# A nanobody against the strand surface of a DUF2479 protein

A leucine stands out from one β-strand of the target, a bacterial DUF2479 domain-containing protein, offering a hydrophobic foothold among threonines, arginines and accessible backbone. Nothing described here is measured: all structures and effects on binding are computed predictions.

Target sequence: MVDRIKLVQNDTGPQIRVVLSDQVTGNPIDLTGATVTLNFREVDGTTALFSRLAFINPEYAPSGIAYIEWEPGDLDVPAGDYEGEIEVVNATGARETIYEKLRFRVREEIA

Starting nanobody: QVQLQESGGGLVQAGGSLRLSCAASGSSISNYLAGWYRQAPGKQREFVAISLGSQTQYAGSVKGRFTISRDNAKNTVYLQMNSLEPEDTAVYYCNVQDGKNSYWGQGTQVTVSA

The predicted pose of the binder on its target:
Amino acid sequence: MVDRIKLVQNDTGPQIRVVLSDQVTGNPIDLTGATVTLNFREVDGTTALFSRLAFINPEYAPSGIAYIEWEPGDLDVPAGDYEGEIEVVNATGARETIYEKLRFRVREEIA
Amino acid sequence: QVQLQESGGGLVQAGGSLRLSCAASGSSISNYLAGWYRQAPGKQREFVAISLGSQTQYAGSVKGRFTISRDNAKNTVYLQMNSLEPEDTAVYYCNVQDGKNSYWGQGTQVTVSA
Repeated sequence: MVDRIKLVQNDTGPQIRVVLSDQVTGNPIDLTGATVTLNFREVDGTTALFSRLAFINPEYAPSGIAYIEWEPGDLDVPAGDYEGEIEVVNATGARETIYEKLRFRVREEIA
Repeated sequence: QVQLQESGGGLVQAGGSLRLSCAASGSSISNYLAGWYRQAPGKQREFVAISLGSQTQYAGSVKGRFTISRDNAKNTVYLQMNSLEPEDTAVYYCNVQDGKNSYWGQGTQVTVSA
């Protein structure tokens, strides 16, 4: 069961911690020298509303750990359900496919 | 389809500076992941710098010396390289990722003499 990460319109929090693993082996993906991008979109959409580079602490990169922080304006979207697709480009520039998606629920601000 | 052309490479003495340019054609790259990789003789290609919107990331070996930037009106990505060292000698490649495809330039040679 996958719970939705709860977000509020126009917020810049929370920071999202992700741990990326190879779905076949279960081993962490070594993120040393890699770039990790979150593509934020409507559920079953084909076009990202925005994309964000994840922060990677080099000490934890071999453990597949990355952090996503929102910029002002990112969550200026209608209330509803969204998903985040993770893309990894390794240290040599080759794209590695990430099968897993993050799921989000954005709600309106309550005055 | 995106086509990329690097320029600005050359020979420079240690401590010098160069500015690389990557001009894109075919489609706008303003919303795409764009960056620089380099390959020294006998080594694997390695990450140098990446840009997405206002965000940037750098390899530890170049942080503080290199700066990636964009000019979206010219559909161009830059790499300002300062305090160059002989170990920065490599062919530098521009790369753009549009979520489905990966595009590479042909590379520009940077040679840093002692």

Numbering is sequential along each chain and follows no antibody scheme. The target's leucine, L53, initially meets binder L33 from CDR1 and L52, Q55 and Q57 from CDR2. The nanobody's framework covers target A91, T92 and G93, while CDR3 reaches target V89 and R95. Each variant is built on the best design so far, the parent, and compared with it.

## CDR3 and the CDR2 strand contact

S102E is best read as a downgrade to predicted binding. Binder S102 only grazes target G93, yet with glutamate the complex cannot be modelled confidently. So slight an original contact does not explain the loss.

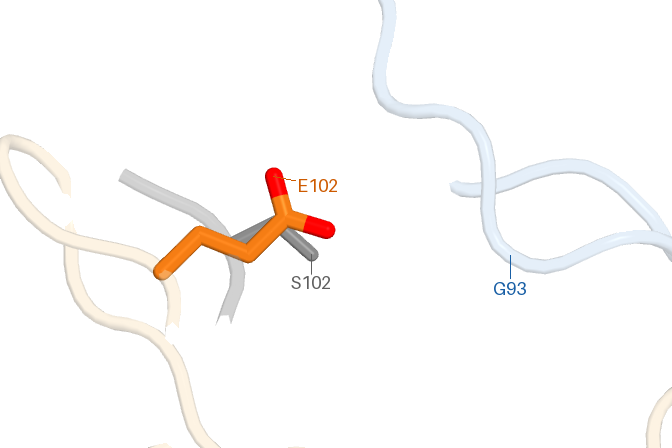
S102E beside target G93, with the old side chain gray, the new one orange and target residues blue. Throughout, dashed lines are the polar contacts of just the one model drawn; only those that persist from model to model count as bonds in the text.

Predicted affinity for the Q55I variant falls sharply. Binder Q55 lies against target R52 and L53 and hydrogen-bonds to the L53 backbone. Isoleucine has no polar group to supply that bond, which may be why no reliable placement emerges.

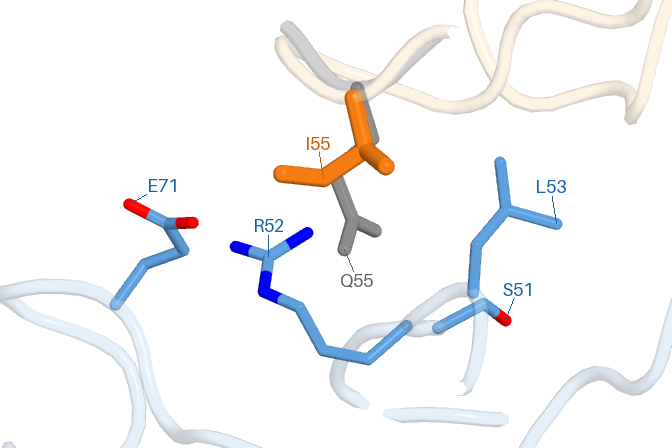
Q55I, laid onto the parent's pose, with target S51, R52, L53 and E71.

What Q97E/K100Y does to modelled binding is weaken it greatly. In the parent, binder Q97 rests on target V89 and hydrogen-bonds to the G93 backbone, while the backbone of binder K100 bonds to target R95. The variant's binding mode is uncertain. A charge beside the nonpolar valine could be costly, but the two substitutions cannot be separated.

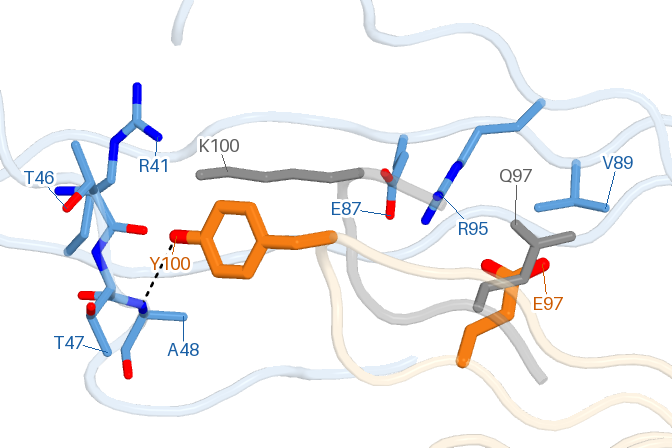
Q97E/K100Y with nearby target residues, including E87, V89 and R95.

## CDR1 and its CDR2 neighbours

Judged against the parent, still the starting design, the Y32D variant's predicted hold is firmer, and the substitution is kept. Neither residue at binder position 32 touches the target steadily. Elsewhere, binder Y37 gains contact with target A91, and binder F47 with target G33, suggesting an indirect effect on how the framework sits.

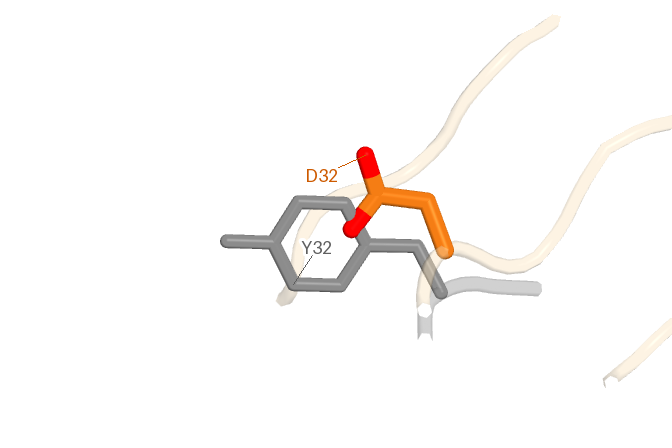
Y32D, with no target residue close enough to be drawn.

Q57M/N101W amounts to a large downgrade in computed binding and leaves no dependable pose. Binder Q57 contacts target L53 and hydrogen-bonds to the A54 backbone, whereas binder N101 merely brushes target R95. Loss of the glutamine's polar amide is a plausible cause, although the bulky tryptophan may contribute.

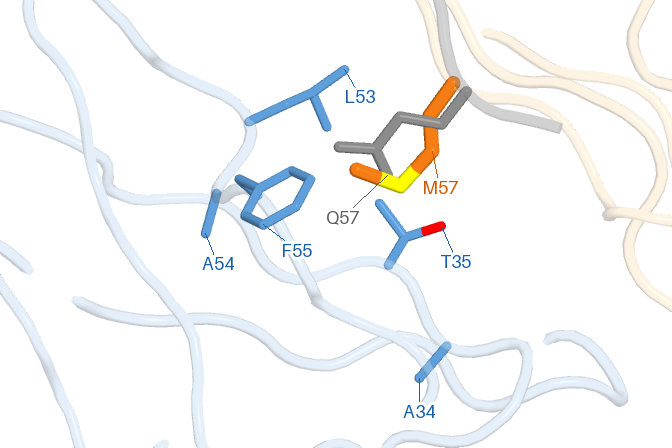
Q57M with target A34, T35, L53, A54 and F55.

Expected affinity for the Q55E variant drops steeply, and its placement is unresolved. Glutamate preserves the shape of glutamine but cannot donate a hydrogen bond. Taken with Q55I, this suggests that the backbone of target L53 needs a donor here, and that a negative charge near target R52 is no replacement.

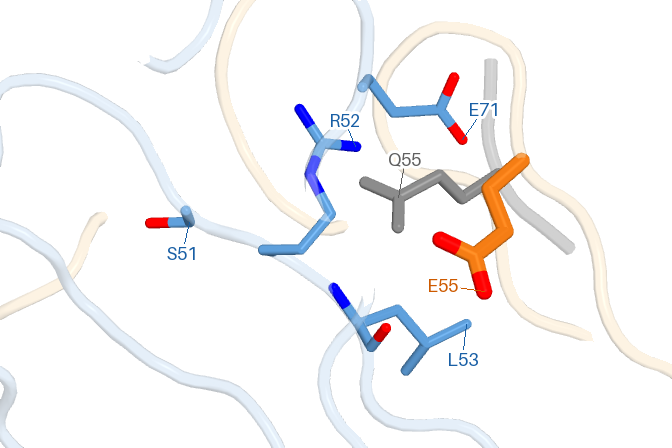
Q55E with target S51, R52, L53 and E71.

The effect of L33M/T56E is to weaken predicted binding severely. In this parent, binder L33 leans on target T35, and binder T56 scarcely reaches target L53. Without a trustworthy model of the variant, the loss cannot be assigned to either the more flexible methionine or the added charge.

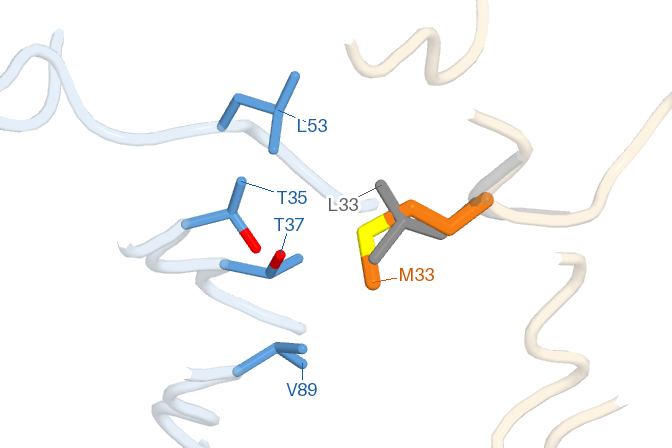
L33M with target T35, T37, L53 and V89.

## The nonpolar contacts at target V89 and L53

Relative to the parent, the Q97M variant has a firmer modelled grip, so Q97M joins Y32D. Methionine keeps the contact with target V89 but gives up the hydrogen bond to the G93 backbone, and binder Y37 loses its contact with target A91. The bond appears dispensable, probably because an uncharged, hydrophobic side chain suits the valine better.

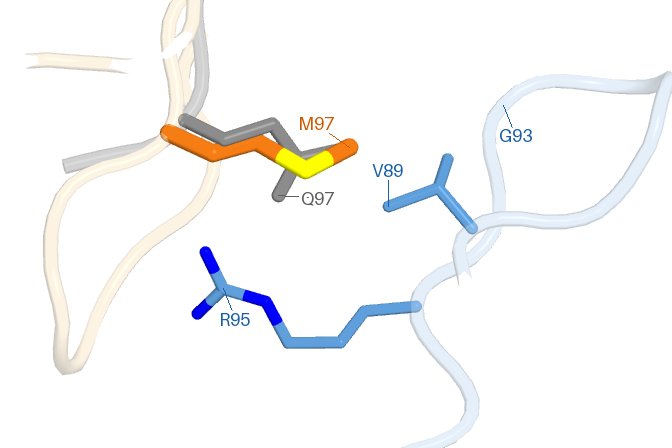
Q97M with target V89, G93 and R95.

L52V represents a major downgrade to predicted binding. Binder L52 spans target S51, R52 and L53, whereas the valine variant finds no convincing position on the target. Shorter and branched nearer the backbone, valine may cover too little of this strand.

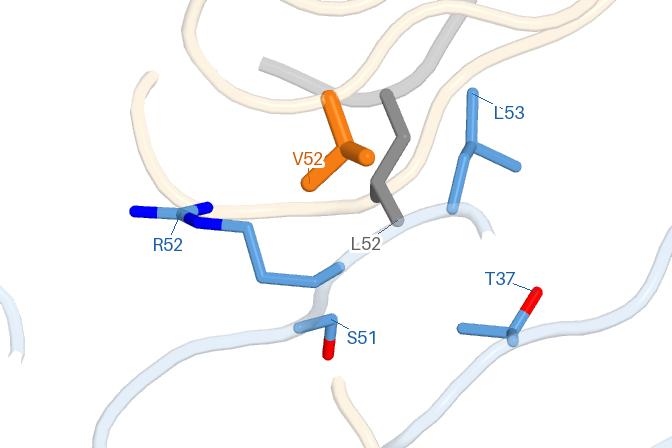
L52V with target T37, S51, R52 and L53.

Computed affinity for L52F/Q55R is far lower, and its geometry is uncertain. The pair replaces two binder residues that lie against target R52 and L53, including the glutamine bonded to the backbone. The aromatic ring may crowd the strand, or the new arginine may repel target R52, but neither effect is isolated.

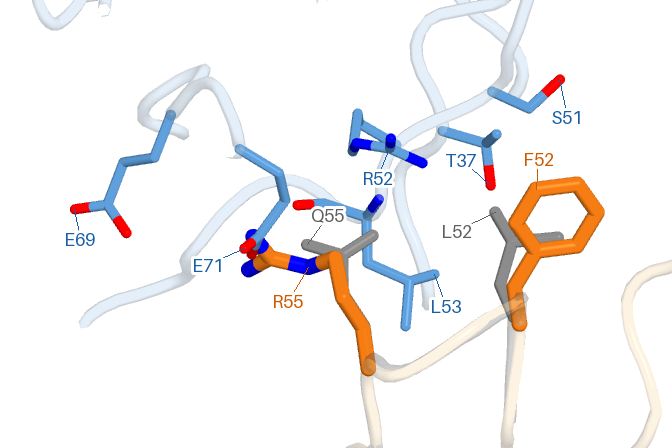
L52F/Q55R, laid onto the parent's pose, with target T37, S51, R52, L53, E69 and E71.

## Around target T35 and the adjacent strands

What I50V does to predicted binding is strengthen it, and it is carried forward. Valine touches target T35 and L53 just as isoleucine does. Binder Q57, however, leaves target L53 and moves its hydrogen bond from the backbone of target A54 to that of A34. Trimming one carbon may let CDR2 settle differently, though the contacts give no clear cause.

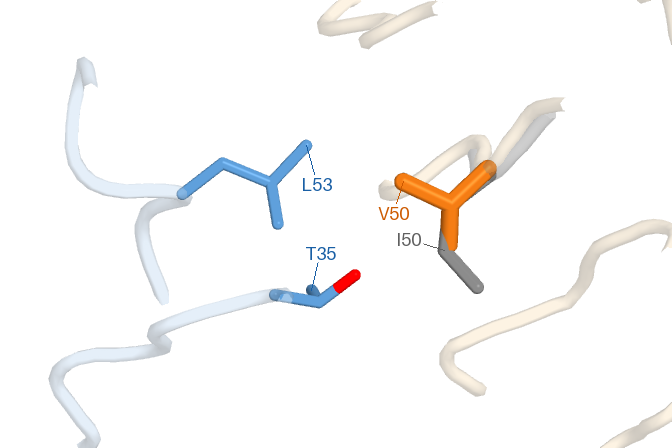
I50V with target T35 and L53.

Compared with the parent, L33K/G99A is predicted to hold the target more firmly, and both substitutions are retained. Where leucine simply rests on target T35, binder K33 hydrogen-bonds to target T35 and T37 and forms a salt bridge with target E87. Binder position 99 only skims target R95, before and after. Lysine's match to two hydroxyls and a carboxylate is the likelier explanation, but no variant tests it alone.

The surroundings also shift. Binder Q57 returns from target A34 to L53 and A54, binder F47 trades packing against target A91 for T35, and binder V50 parts from target L53.

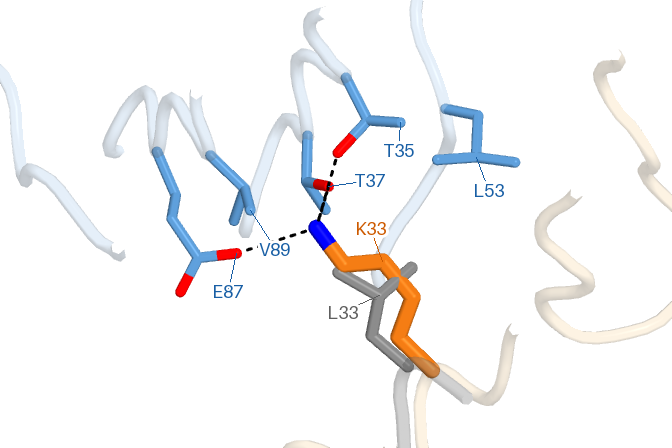
L33K with target T35, T37, L53, E87 and V89.

L52V, repeated on this new parent, is again a predicted downgrade, though a less severe one. This time the contacts can be read: valine retains target S51 and L53 but misses R52, supporting the inference that leucine's reach matters. Binder V50 regains target L53 without making up the difference.

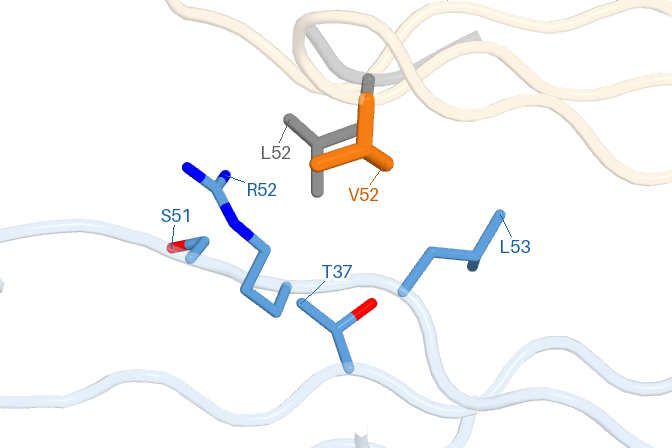
L52V with target T37, S51, R52 and L53.

## The rim at target R95 and E71

Predicted affinity for the N101Y variant stays about the same, and the parent stands. Tyrosine, like asparagine, makes only glancing contact with target R95, so the ring apparently finds little to engage.

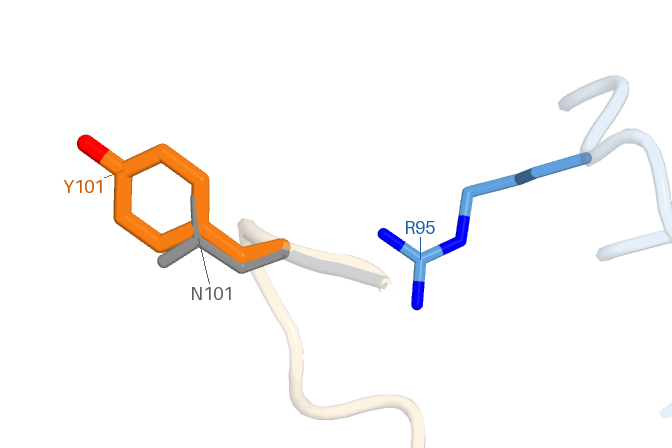
N101Y beside target R95.

S54R leaves modelled binding essentially as it is and is not adopted. Binder S54 lightly touches target E71. Arginine could in principle pair with that carboxylate, but it forms no lasting target contact. Renewed contact between binder V50 and target L53 brings no evident benefit.

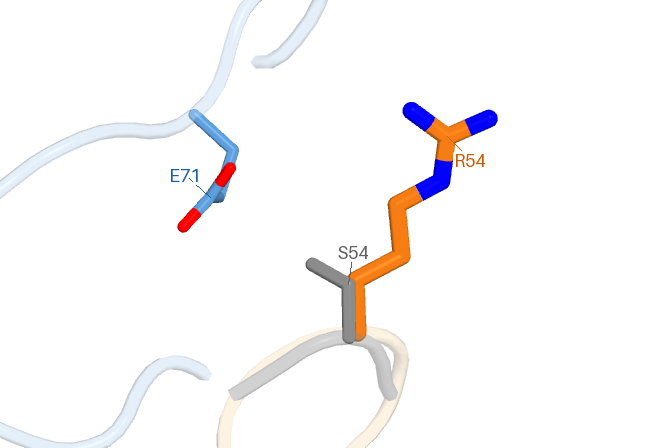
S54R beside target E71.

Set against the parent, the D98E variant's computed hold is neither appreciably firmer nor looser, so aspartate stays. Both residues hydrogen-bond to target R95 through their backbone, which presumably makes the extra side-chain length immaterial.

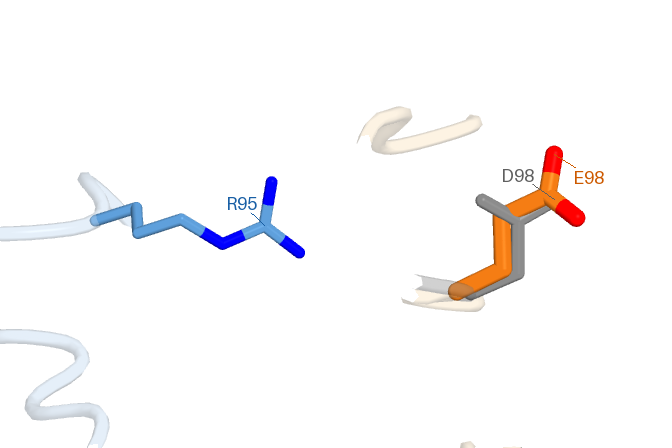
D98E beside target R95.

S54N can be regarded as neutral for predicted binding, and the parent is unchanged. Asparagine loses serine's faint contact with target E71, while binder V50 again picks up target L53. As with S54R, the result suggests that this side chain contributes little.

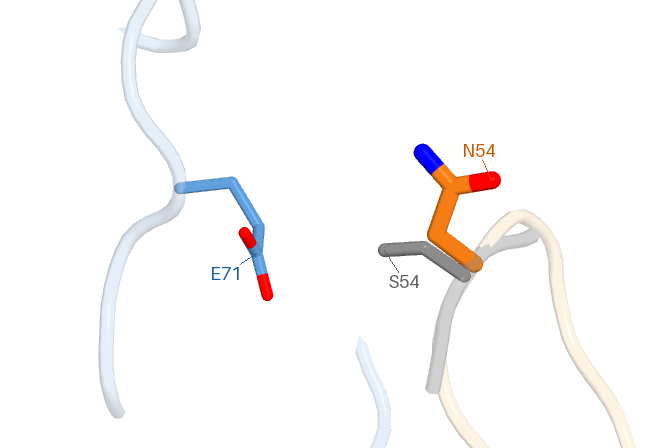
S54N beside target E71.

## The interface as a whole

The best design carries Y32D/L33K/I50V/Q97M/G99A. It is predicted to bind far better than the starting nanobody, and its interface is modelled with moderate confidence.

Final sequence: QVQLQESGGGLVQAGGSLRLSCAASGSSISNDKAGWYRQAPGKQREFVAVSLGSQTQYAGSVKGRFTISRDNAKNTVYLQMNSLEPEDTAVYYCNVMDAKNSYWGQGTQVTVSA

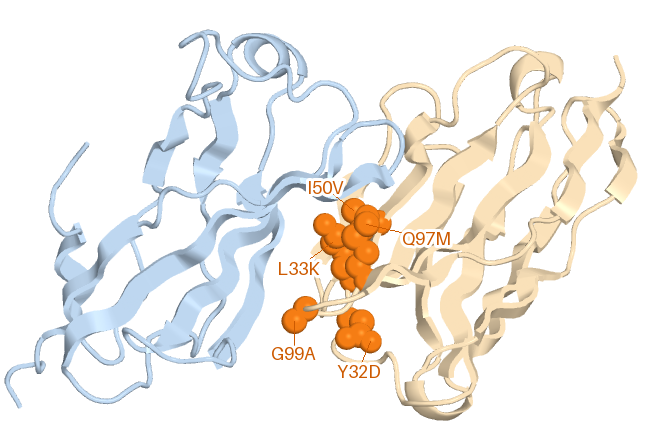
The final complex, with the target pale blue, the binder pale orange and side chains that differ from the start as orange spheres.

Along the target strand from S51 to A54, the predictions favor a leucine at binder position 52 for packing and glutamines at 55 and 57 for hydrogen bonds to the backbone. Over target T35 they favor a compact valine at binder position 50, and against target V89 a hydrophobic methionine at 97. Lysine at binder position 33 complements target T35, T37 and E87, although its benefit is seen only together with G99A. Aspartate at binder position 32 seems to help indirectly.

The framework supplies the remaining support, untested by substitution. Binder Y37, R45 and W104 engage the target's T92–G93 segment, while binder F47 covers target G33 and T35 and shares a backbone hydrogen bond with target A91. At the rim, the backbone of binder D98 bonds to target R95, and the single substitutions at binder positions 54, 98 and 101 make little difference.

The predictions disfavor shortening binder L52, replacing the amide of Q55 and placing glutamate at 102. They also disfavor Q97E/K100Y, Q57M/N101W, L33M/T56E and L52F/Q55R, though only as pairs. Overall, they favor a binder that preserves its fit to the target's L53 strand, meets the valine with a nonpolar side chain and brings a positive charge to the threonine–glutamate patch.